# Side-chain swaps in a nanobody against NADH-quinone oxidoreductase subunit C

The site posed a problem of mixed chemistry: aromatic and aliphatic side chains lay among charged groups and exposed backbone, so a binder had to cover nonpolar surface without leaving polar atoms unpaired. The target was NADH-quinone oxidoreductase subunit C from a Marinimicrobia bacterium, and the binder was a 118-residue nanobody. All structures and binding effects were computed rather than measured.

Target sequence: MTSKEIKKTLDRQFPGSVIENVDFAERQVELKPDQWLEIATFLKNDPGLSFDQLECVTGIDTGEDGPLQSRYNLHSMEHRHKIEVVISLDRSNPKVASIEQVWRVGDWFERETYDMFGIIYEGHRDLRRILCPEDWEGWPLRKDYETQETYHGIVVSKIKEEEWE

Starting nanobody: QVQLVETGGGLVQPGGSLKLSCAASGSDLGIFLQGWYRQAPGKQRELVATMLSIGLFFSEDSVKGRFTISRDNAKNTVYLQMNSLKPEDTAVYYCNAKFPRGGNERYWGQGTQVTVSS

In silico complex, binder last:
């Protein structure tokens, strides 16, 4: 399927879910967050779509008071088609359904994105920070993040050697 | 635009060592994430180790104590020292990076083959 055909299929199956966005590349589709788990399940299991591969989950900070985004790079090995799903989230309450049950590698991608951006993946079985300590202040890959030089009085560049033991 | 260049793969006997290198091109990258994933034939890609430019890192449990991630901030290069290699470490190893400045995009290297075989 072409990206246009994929968008039409999604709009038919999930009326009102596809957001018109003139700034996106042809291979991108923006979706409302409300039905994401159902849509992801359909993207994987529908015979005409068969998106069996989640290549990446990527957090995006659009800057200023703009939304955060959760982006998903999907590939069908059978149909040799790709699409990037874009979901914009309220910066003050950035929540979206986890899709780790649809694509198992999503477990790590969602944890990484949570740790770096603070996006909450609802229903994730173990959504906790992986690089940052649990009490680390802030989300390092957000555009307004201010770098910490110390953590509990220890210079951050030295923490790694003590933390992993 | 950022590019990732991977080197260091190869064929090695069980118990051997390899060092992978991933250089990111670019300047003024800010805080960014750079690390390693791997994919064995017929399996999904899995995280190996990843590191923030400010020094925080994570290594997956199956490689802790055997693999060490490190970086050279002056060169924007991340290294994966792989020791005590096992046949189950056989995979294509991909460098990955996320750069919040310049659009917060994720970049993948082309991958380097690591084969652990007698």
């Amino acid at each position: 399927m072409t990206s246009k055909e994929i968008k039409k299929t999604l709009d038919r199956q999930f009326p009102g879910s596809v957001i018109e966005n003139v700034d996106f590349a042809e291979r991108q589709v923006e979706l409302k967050p409300d039905q994401w788990l159902e849509i992801a399940t359909f993207l994987k299991n529908d015979p005409g779509l068969s998106f069996d591969q989640l290549e990446c989950v990527t957090g995006i900070d659009t800057g200023e008071d703009g939304p955060l985004q959760s982006r998903y790079n999907l590939h069908s090995m059978e149909h040799r088609h790709k699409i990037e799903v874009v979901i914009s989230l309220d910066r003050s309450n950035p929540k979206v359904a986890s899709i780790e049950q649809v694509w198992r590698v999503g477990d790590w991608f969602e944890r990484e994105t949570y740790d770096m951006f603070g996006i909450i993946y609802e229903g994730h079985r173990d959504l906790r920070r992986i690089l940052c300590p649990e009490d680390w202040e802030g989300w390092p890959l957000r555009k307004d993040y201010e770098t910490q030089e110390t953590y509990h009085g220890i210079v951050v560049s030295k923490i790694k050697e003590e933390e992993w033991e | 635009q950022v590019q990732l260049v991977e080197t260091g793969g190869g064929l090695v006997q069980p118990g051997g060592s390899l060092k992978l290198s991933c250089a990111a091109s670019g300047s003024d990258l800010g805080i960014f994430l750079q690390g390693w994933y791997r994919q064995a034939p017929g399996k999904q890609r899995e995280l190996v180790a990843t590191m923030l430019s400010i020094g925080l890192f994570f290594s997956e449990d199956s490689v802790k104590g055997r693999f060490t991630i490190s970086r050279d901030n002056a060169k924007n290069t991340v290294y994966l020292q792989m020791n005590s290699l096992k046949p189950e470490d056989t995979a294509v190893y991909y460098c990955n990076a996320k750069f919040p400045r310049g659009g917060n995009e994720r970049y993948w290297g082309q991958g380097t083959q690591v084969t652990v075989s007698s």

Numbering ran sequentially along each chain, without an antibody scheme. Every swap was made in the nanobody, on the running best, which was initially the starting design.

## The CDR1 and CDR2 contacts

The first variant was I31W+F57E. Ile31 in CDR1 had rested against target Tyr145 and Thr147, and Phe57 in CDR2 against target Lys160 and Trp164. Predicted binding deteriorated sharply, and no reliable complex emerged. The indole may have been too large, or glutamate a poor cover for Trp164, but the effects could not be separated.

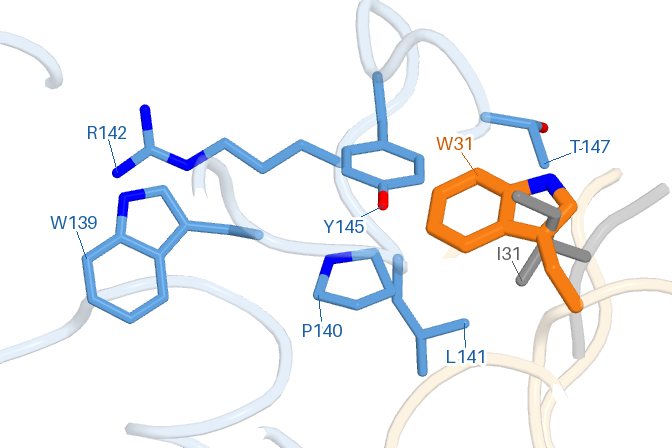
I31W overlaid on the earlier pose near Tyr145 and Thr147, with the old side chain gray, the new one orange and target residues blue. Only one of the repeated predictions is pictured each time, with dashes for its possible hydrogen bonds; the description keeps to bonds found in a majority of the models.

L52Y+F57W enlarged two CDR2 side chains: Leu52, which lay against target Met116, Leu131 and Pro140, and Phe57, beside target Lys160 and Trp164. The prediction was for greatly reduced binding. The nanobody's placement became uncertain, possibly because the larger rings crowded the interface.

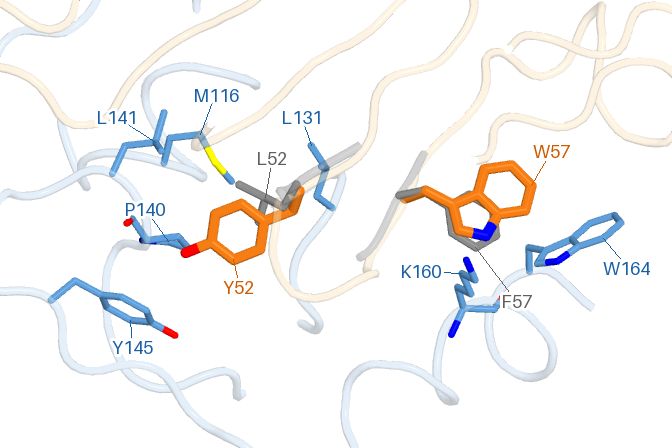
L52Y+F57W overlaid on the earlier pose near target Met116, Leu131, Pro140, Lys160 and Trp164.

I31F+F58Y altered the Ile31 contact with target Tyr145 and Thr147, and added a hydroxyl to Phe58, which touched target Trp108, Ile130 and Leu131. The pair appeared to compromise modelled binding severely. Without a dependable structure, neither swap could be singled out.

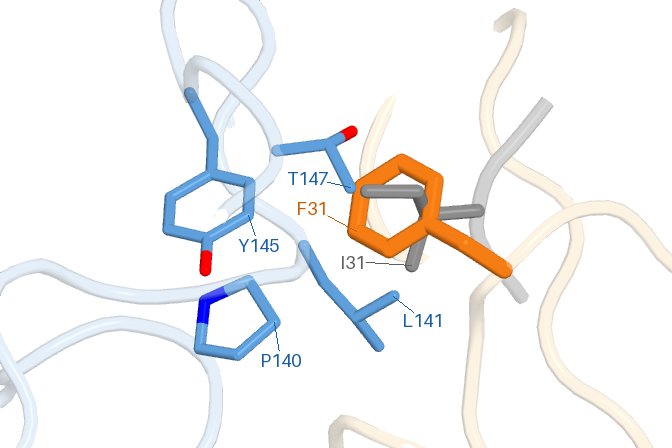
I31F overlaid on the earlier pose near target Pro140, Leu141, Tyr145 and Thr147.

L52A+G55S shortened Leu52, the partner of target Met116, Leu131 and Pro140, and replaced Gly55, which had no consistent contact. Computed binding fell far below the running best, and the pose was unresolved. Alanine may have left a gap, or serine may have restricted the CDR2 turn.

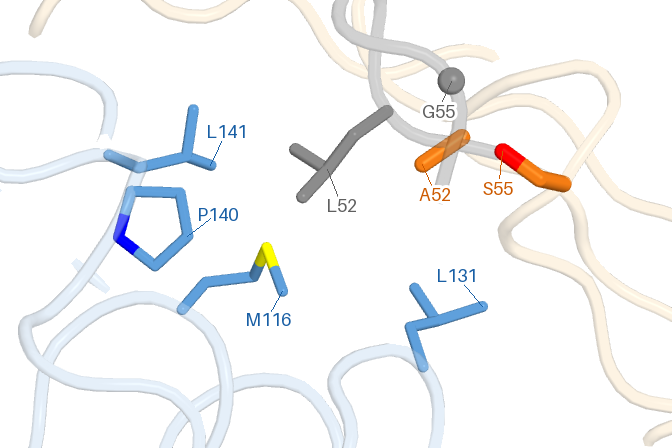
L52A+G55S, shown with target Met116, Leu131, Pro140 and Leu141.

## The CDR2 and CDR3 contacts

F58I+N104D removed the Phe58 ring from target Trp108, Ile130 and Leu131. It also replaced Asn104 in CDR3, which touched target Ile60 and hydrogen-bonded to the backbone of target Asp61. A large reduction in binding was predicted. The nanobody docked differently, with Ile58 against target Ile154 and Val156, and Asp104 salt-bridged to target Arg111 and Arg128. These contacts apparently did not compensate for leaving the original arrangement.

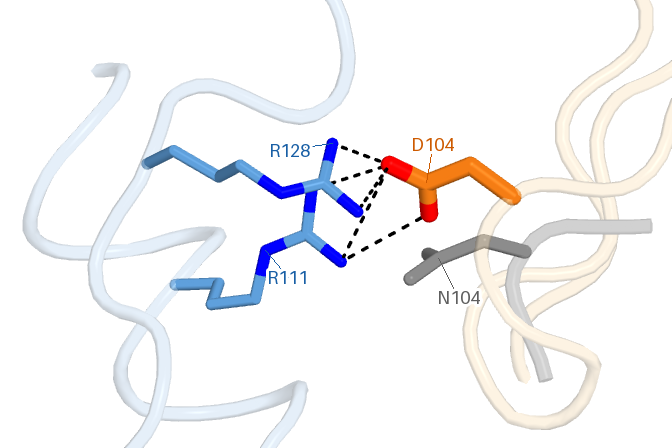
N104D with target Arg111 and Arg128, the earlier binder superimposed on the variant's pose.

In L56K+P100I, the outgoing Leu56 had contacted target Leu131, Cys132 and Trp136, and Pro100 had contacted target Leu141. The variant appeared to weaken predicted binding drastically and had no well-defined pose. A charge on that nonpolar patch was a plausible liability, as was extra bulk at position 100.

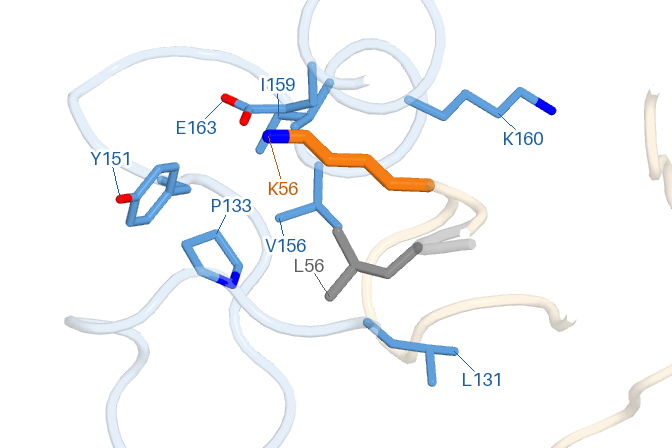
L56K overlaid on the earlier pose near target Leu131, Pro133, Val156 and Ile159.

F57T alone replaced the ring lying against target Lys160 and Trp164. Modelled binding deteriorated steeply, leaving no credible complex. As a single swap, it suggested that Phe57 supplied packing or loop support that a small polar side chain could not.

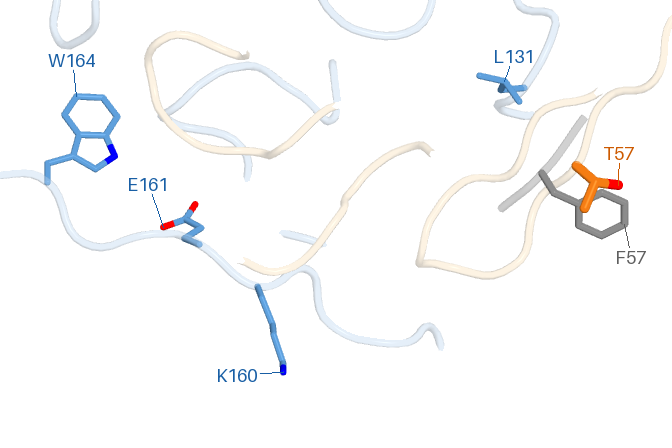
F57T, shown with target Leu131, Lys160, Glu161 and Trp164.

L52Y+N104L changed the leucine facing target Met116, Leu131 and Pro140 and the asparagine beside target Ile60 and Asp61. The prediction was again for much weaker binding, with no trustworthy pose. Both variants containing Tyr52 had now fared poorly, which hinted at limited room there, although each carried a second swap.

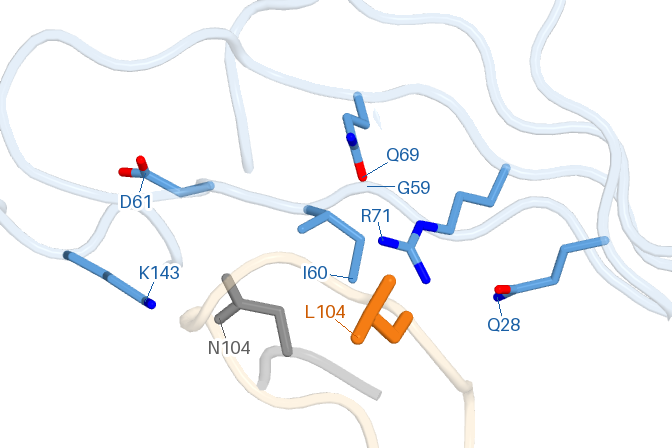
N104L overlaid on the earlier pose near target Gly59, Ile60 and Asp61.

K98V replaced a well-connected CDR3 residue. Lys98 had formed a salt bridge with target Glu112, hydrogen-bonded to the backbone of target Val57, and touched target Thr58 and Leu141. The swap appeared to boost predicted binding, and the variant became the running best. Val98 kept only the Leu141 contact, and the nanobody's Asn104 lost its hydrogen bond to target Asp61. The contacts alone did not explain the gain. Stripping water from the lysine may have cost more than its polar bonds returned, particularly as the nanobody's Arg106 also paired with Glu112.

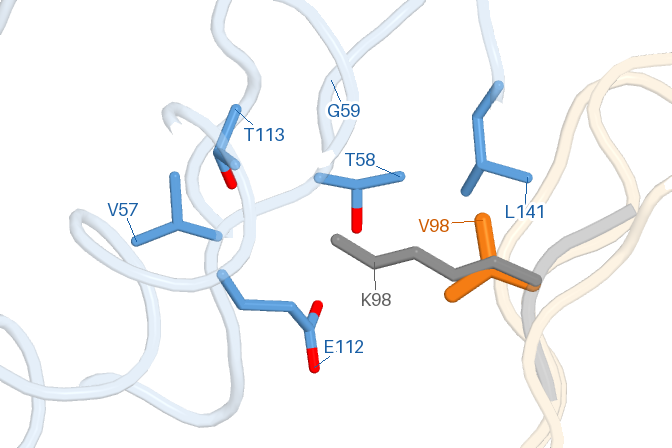
K98V, shown with target Val57, Thr58, Glu112 and Leu141.

On the K98V background, L52F+P100L enlarged the residue against target Met116, Leu131 and Pro140 and replaced the proline against target Leu141. Computed binding deteriorated greatly, and no pose could be assigned with confidence. Both swaps added volume near the target's Pro140–Leu141 segment, so crowding was a possible cause.

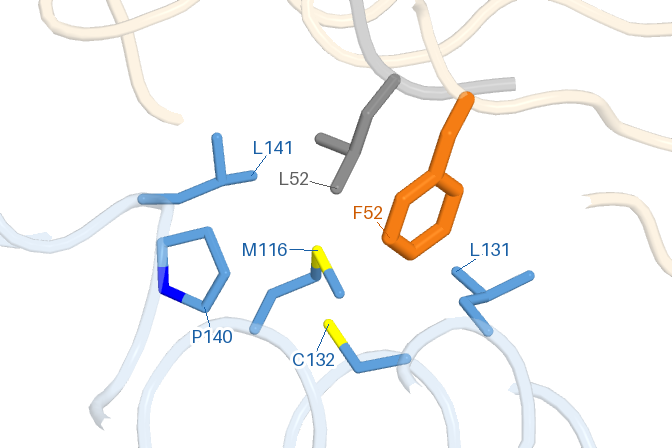
L52F, shown with target Met116, Leu131, Pro140 and Leu141.

F58T+P100G shrank Phe58, which had contacted target Trp108, Ile130 and Leu131, and removed the Pro100 ring from target Leu141. The prediction was for enhanced binding, and both swaps joined K98V in the running best. Thr58 stayed against Ile130 and Leu131 and added a hydrogen bond to the Ile130 backbone, while Gly100 only grazed Leu141. Elsewhere, the nanobody's Phe32 gained contact with target Pro140 and Leu141, and its Gln39 hydrogen-bonded to target Gln53. Its Ile31 left target Pro140 and Tyr145, and its Leu52 left Pro140. The Thr58 hydrogen bond or a more flexible CDR3 could have helped, but neither swap was tested alone.

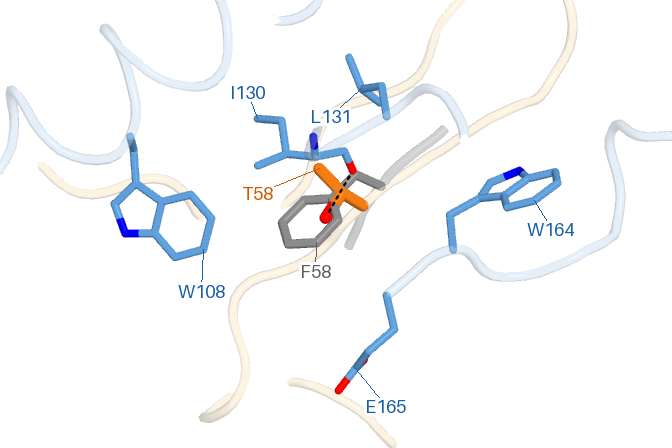
F58T, shown with target Trp108, Ile130 and Leu131.

## Around the target's Leu131 and Leu141

G55V+V98T replaced Gly55, now marginally in contact with target Lys160, and Val98, which lay against target Leu141. The pair appeared to compromise modelled binding. Val55 merely brushed target Ile159, and Thr98 retained Leu141. Packing was redistributed elsewhere, with the nanobody's Ile54 losing target Trp136 and its Arg101 losing a hydrogen bond to target Thr147. Valine may have strained the turn, or the threonine hydroxyl may have lacked a partner.

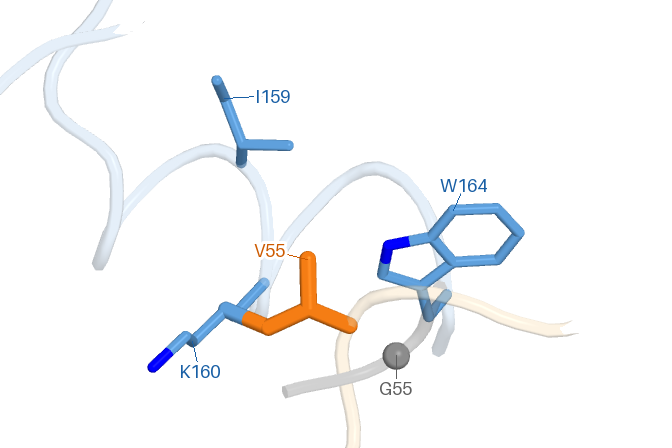
G55V, shown with target Ile159, Lys160 and Trp164.

In F32L+R101V, Phe32 had covered target Pro140 and Leu141. Arg101 had lain against target Tyr145 and hydrogen-bonded to target Thr147 and the backbones of Pro140 and Tyr145. Predicted binding dropped below the running best. Leu32 reached only Leu141, and Val101 only target Lys143. The loss of the arginine's hydrogen bonds was a likely contributor, though the smaller residue at position 32 may also have mattered.

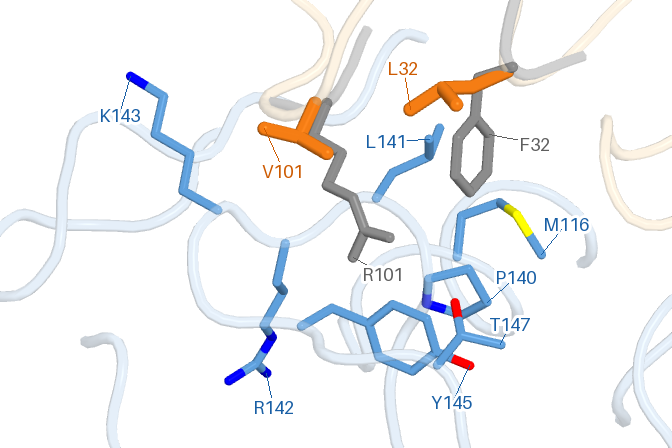
F32L+R101V, shown with target Pro140, Leu141, Lys143, Tyr145 and Thr147.

L33I moved the branch point of a CDR1 side chain that touched target Glu112. It was predicted to do essentially nothing to binding and was not retained. Ile33 contacted target Met116 instead, and the nanobody's Asn104 lost contact with target Ile60. The position seemed to tolerate either isomer.

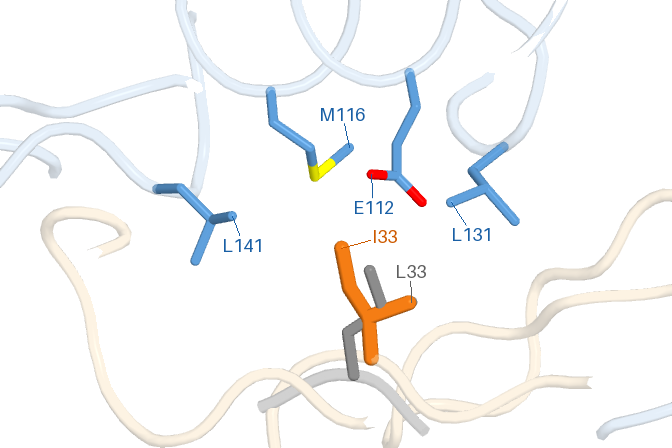
L33I, shown with target Glu112, Met116, Leu131 and Leu141.

F32N+L56I replaced the ring on target Pro140 and Leu141, along with the leucine now lying against target Trp136 and Trp164. The variant appeared to weaken computed binding, and the pose shifted. Ile56 kept both tryptophans and added target Leu131 and Cys132, but Asn32 scarcely reached Leu141. The nanobody's Gln39 and Arg101 lost their hydrogen bonds to target Gln53 and Thr147, respectively. Both variants lacking Phe32 had declined, suggesting, without isolating, a role for its ring.

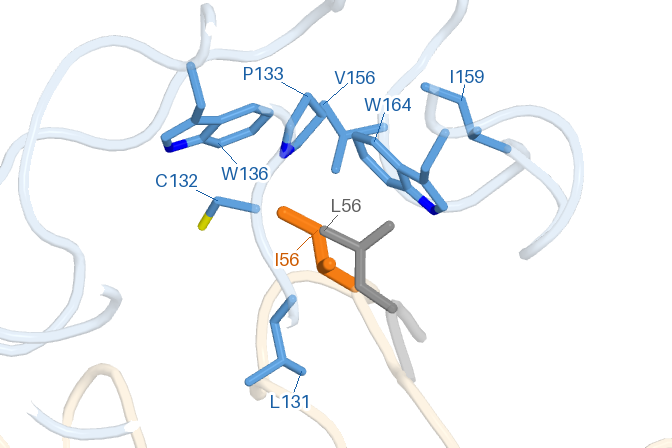
L56I, shown with target Leu131, Cys132, Trp136 and Trp164.

G55R+G103L replaced two glycines. Gly55 had lightly touched target Lys160, and Gly103 had skimmed target Thr58, Gly59, Ile60 and Phe117. Predicted binding deteriorated sharply. Neither new side chain found a stable contact, and the pose shifted, separating the nanobody's Phe32 from target Pro140, its Leu52 from Leu131 and its Gln39 from Gln53. The glycines may have permitted a close approach or loop shapes unavailable to larger residues.

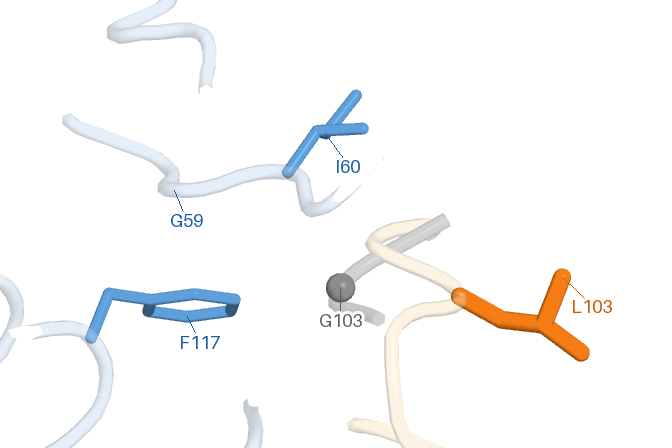
G103L, shown with target Gly59, Ile60 and Phe117.

## The complete interface

The best design overall was F58T+K98V+P100G, which had a confidently modelled interface and better predicted binding than the start.

Final nanobody: QVQLVETGGGLVQPGGSLKLSCAASGSDLGIFLQGWYRQAPGKQRELVATMLSIGLFTSEDSVKGRFTISRDNAKNTVYLQMNSLKPEDTAVYYCNAVFGRGGNERYWGQGTQVTVSS

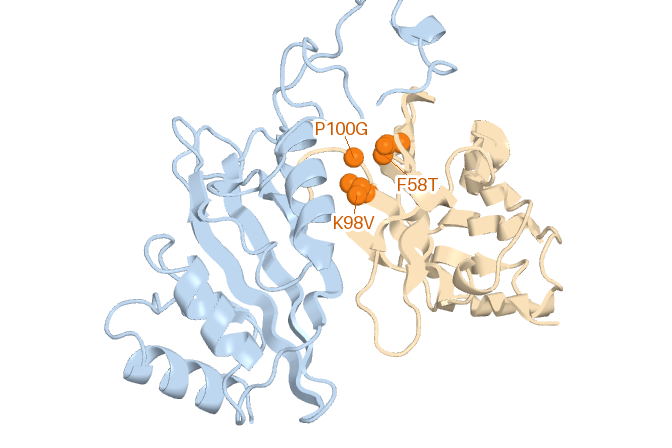
The final complex, with the target pale blue, the nanobody pale orange and side chains differing from the start as orange spheres.

The predictions favored nonpolar cover for the target's loops: nanobody Leu52 on Met116 and Leu131, Ile54 and Leu56 on Trp136, and Phe32 and Val98 on Leu141. Phe57, finally beside target Glu163, was also favored, and position 33 accepted leucine or isoleucine. Framework Tyr37 and Leu47, neither of them varied, covered target Phe109 and Trp108, respectively.

The favored design placed polar groups where they had specific partners: nanobody Thr58 at the Ile130 backbone, Arg101 along the target's Pro140–Thr147 loop, and Tyr37 and Arg106 at Glu112. The clearest single-swap evidence supported valine over lysine at position 98, despite the lost salt bridge, and phenylalanine over threonine at 57. More tentatively, because they rested on paired swaps, the predictions favored glycine at 55, 100 and 103, and argued against aromatic rings at 31 and 52, alanine at 52, lysine at 56, and replacing Phe32, Arg101 or Asn104.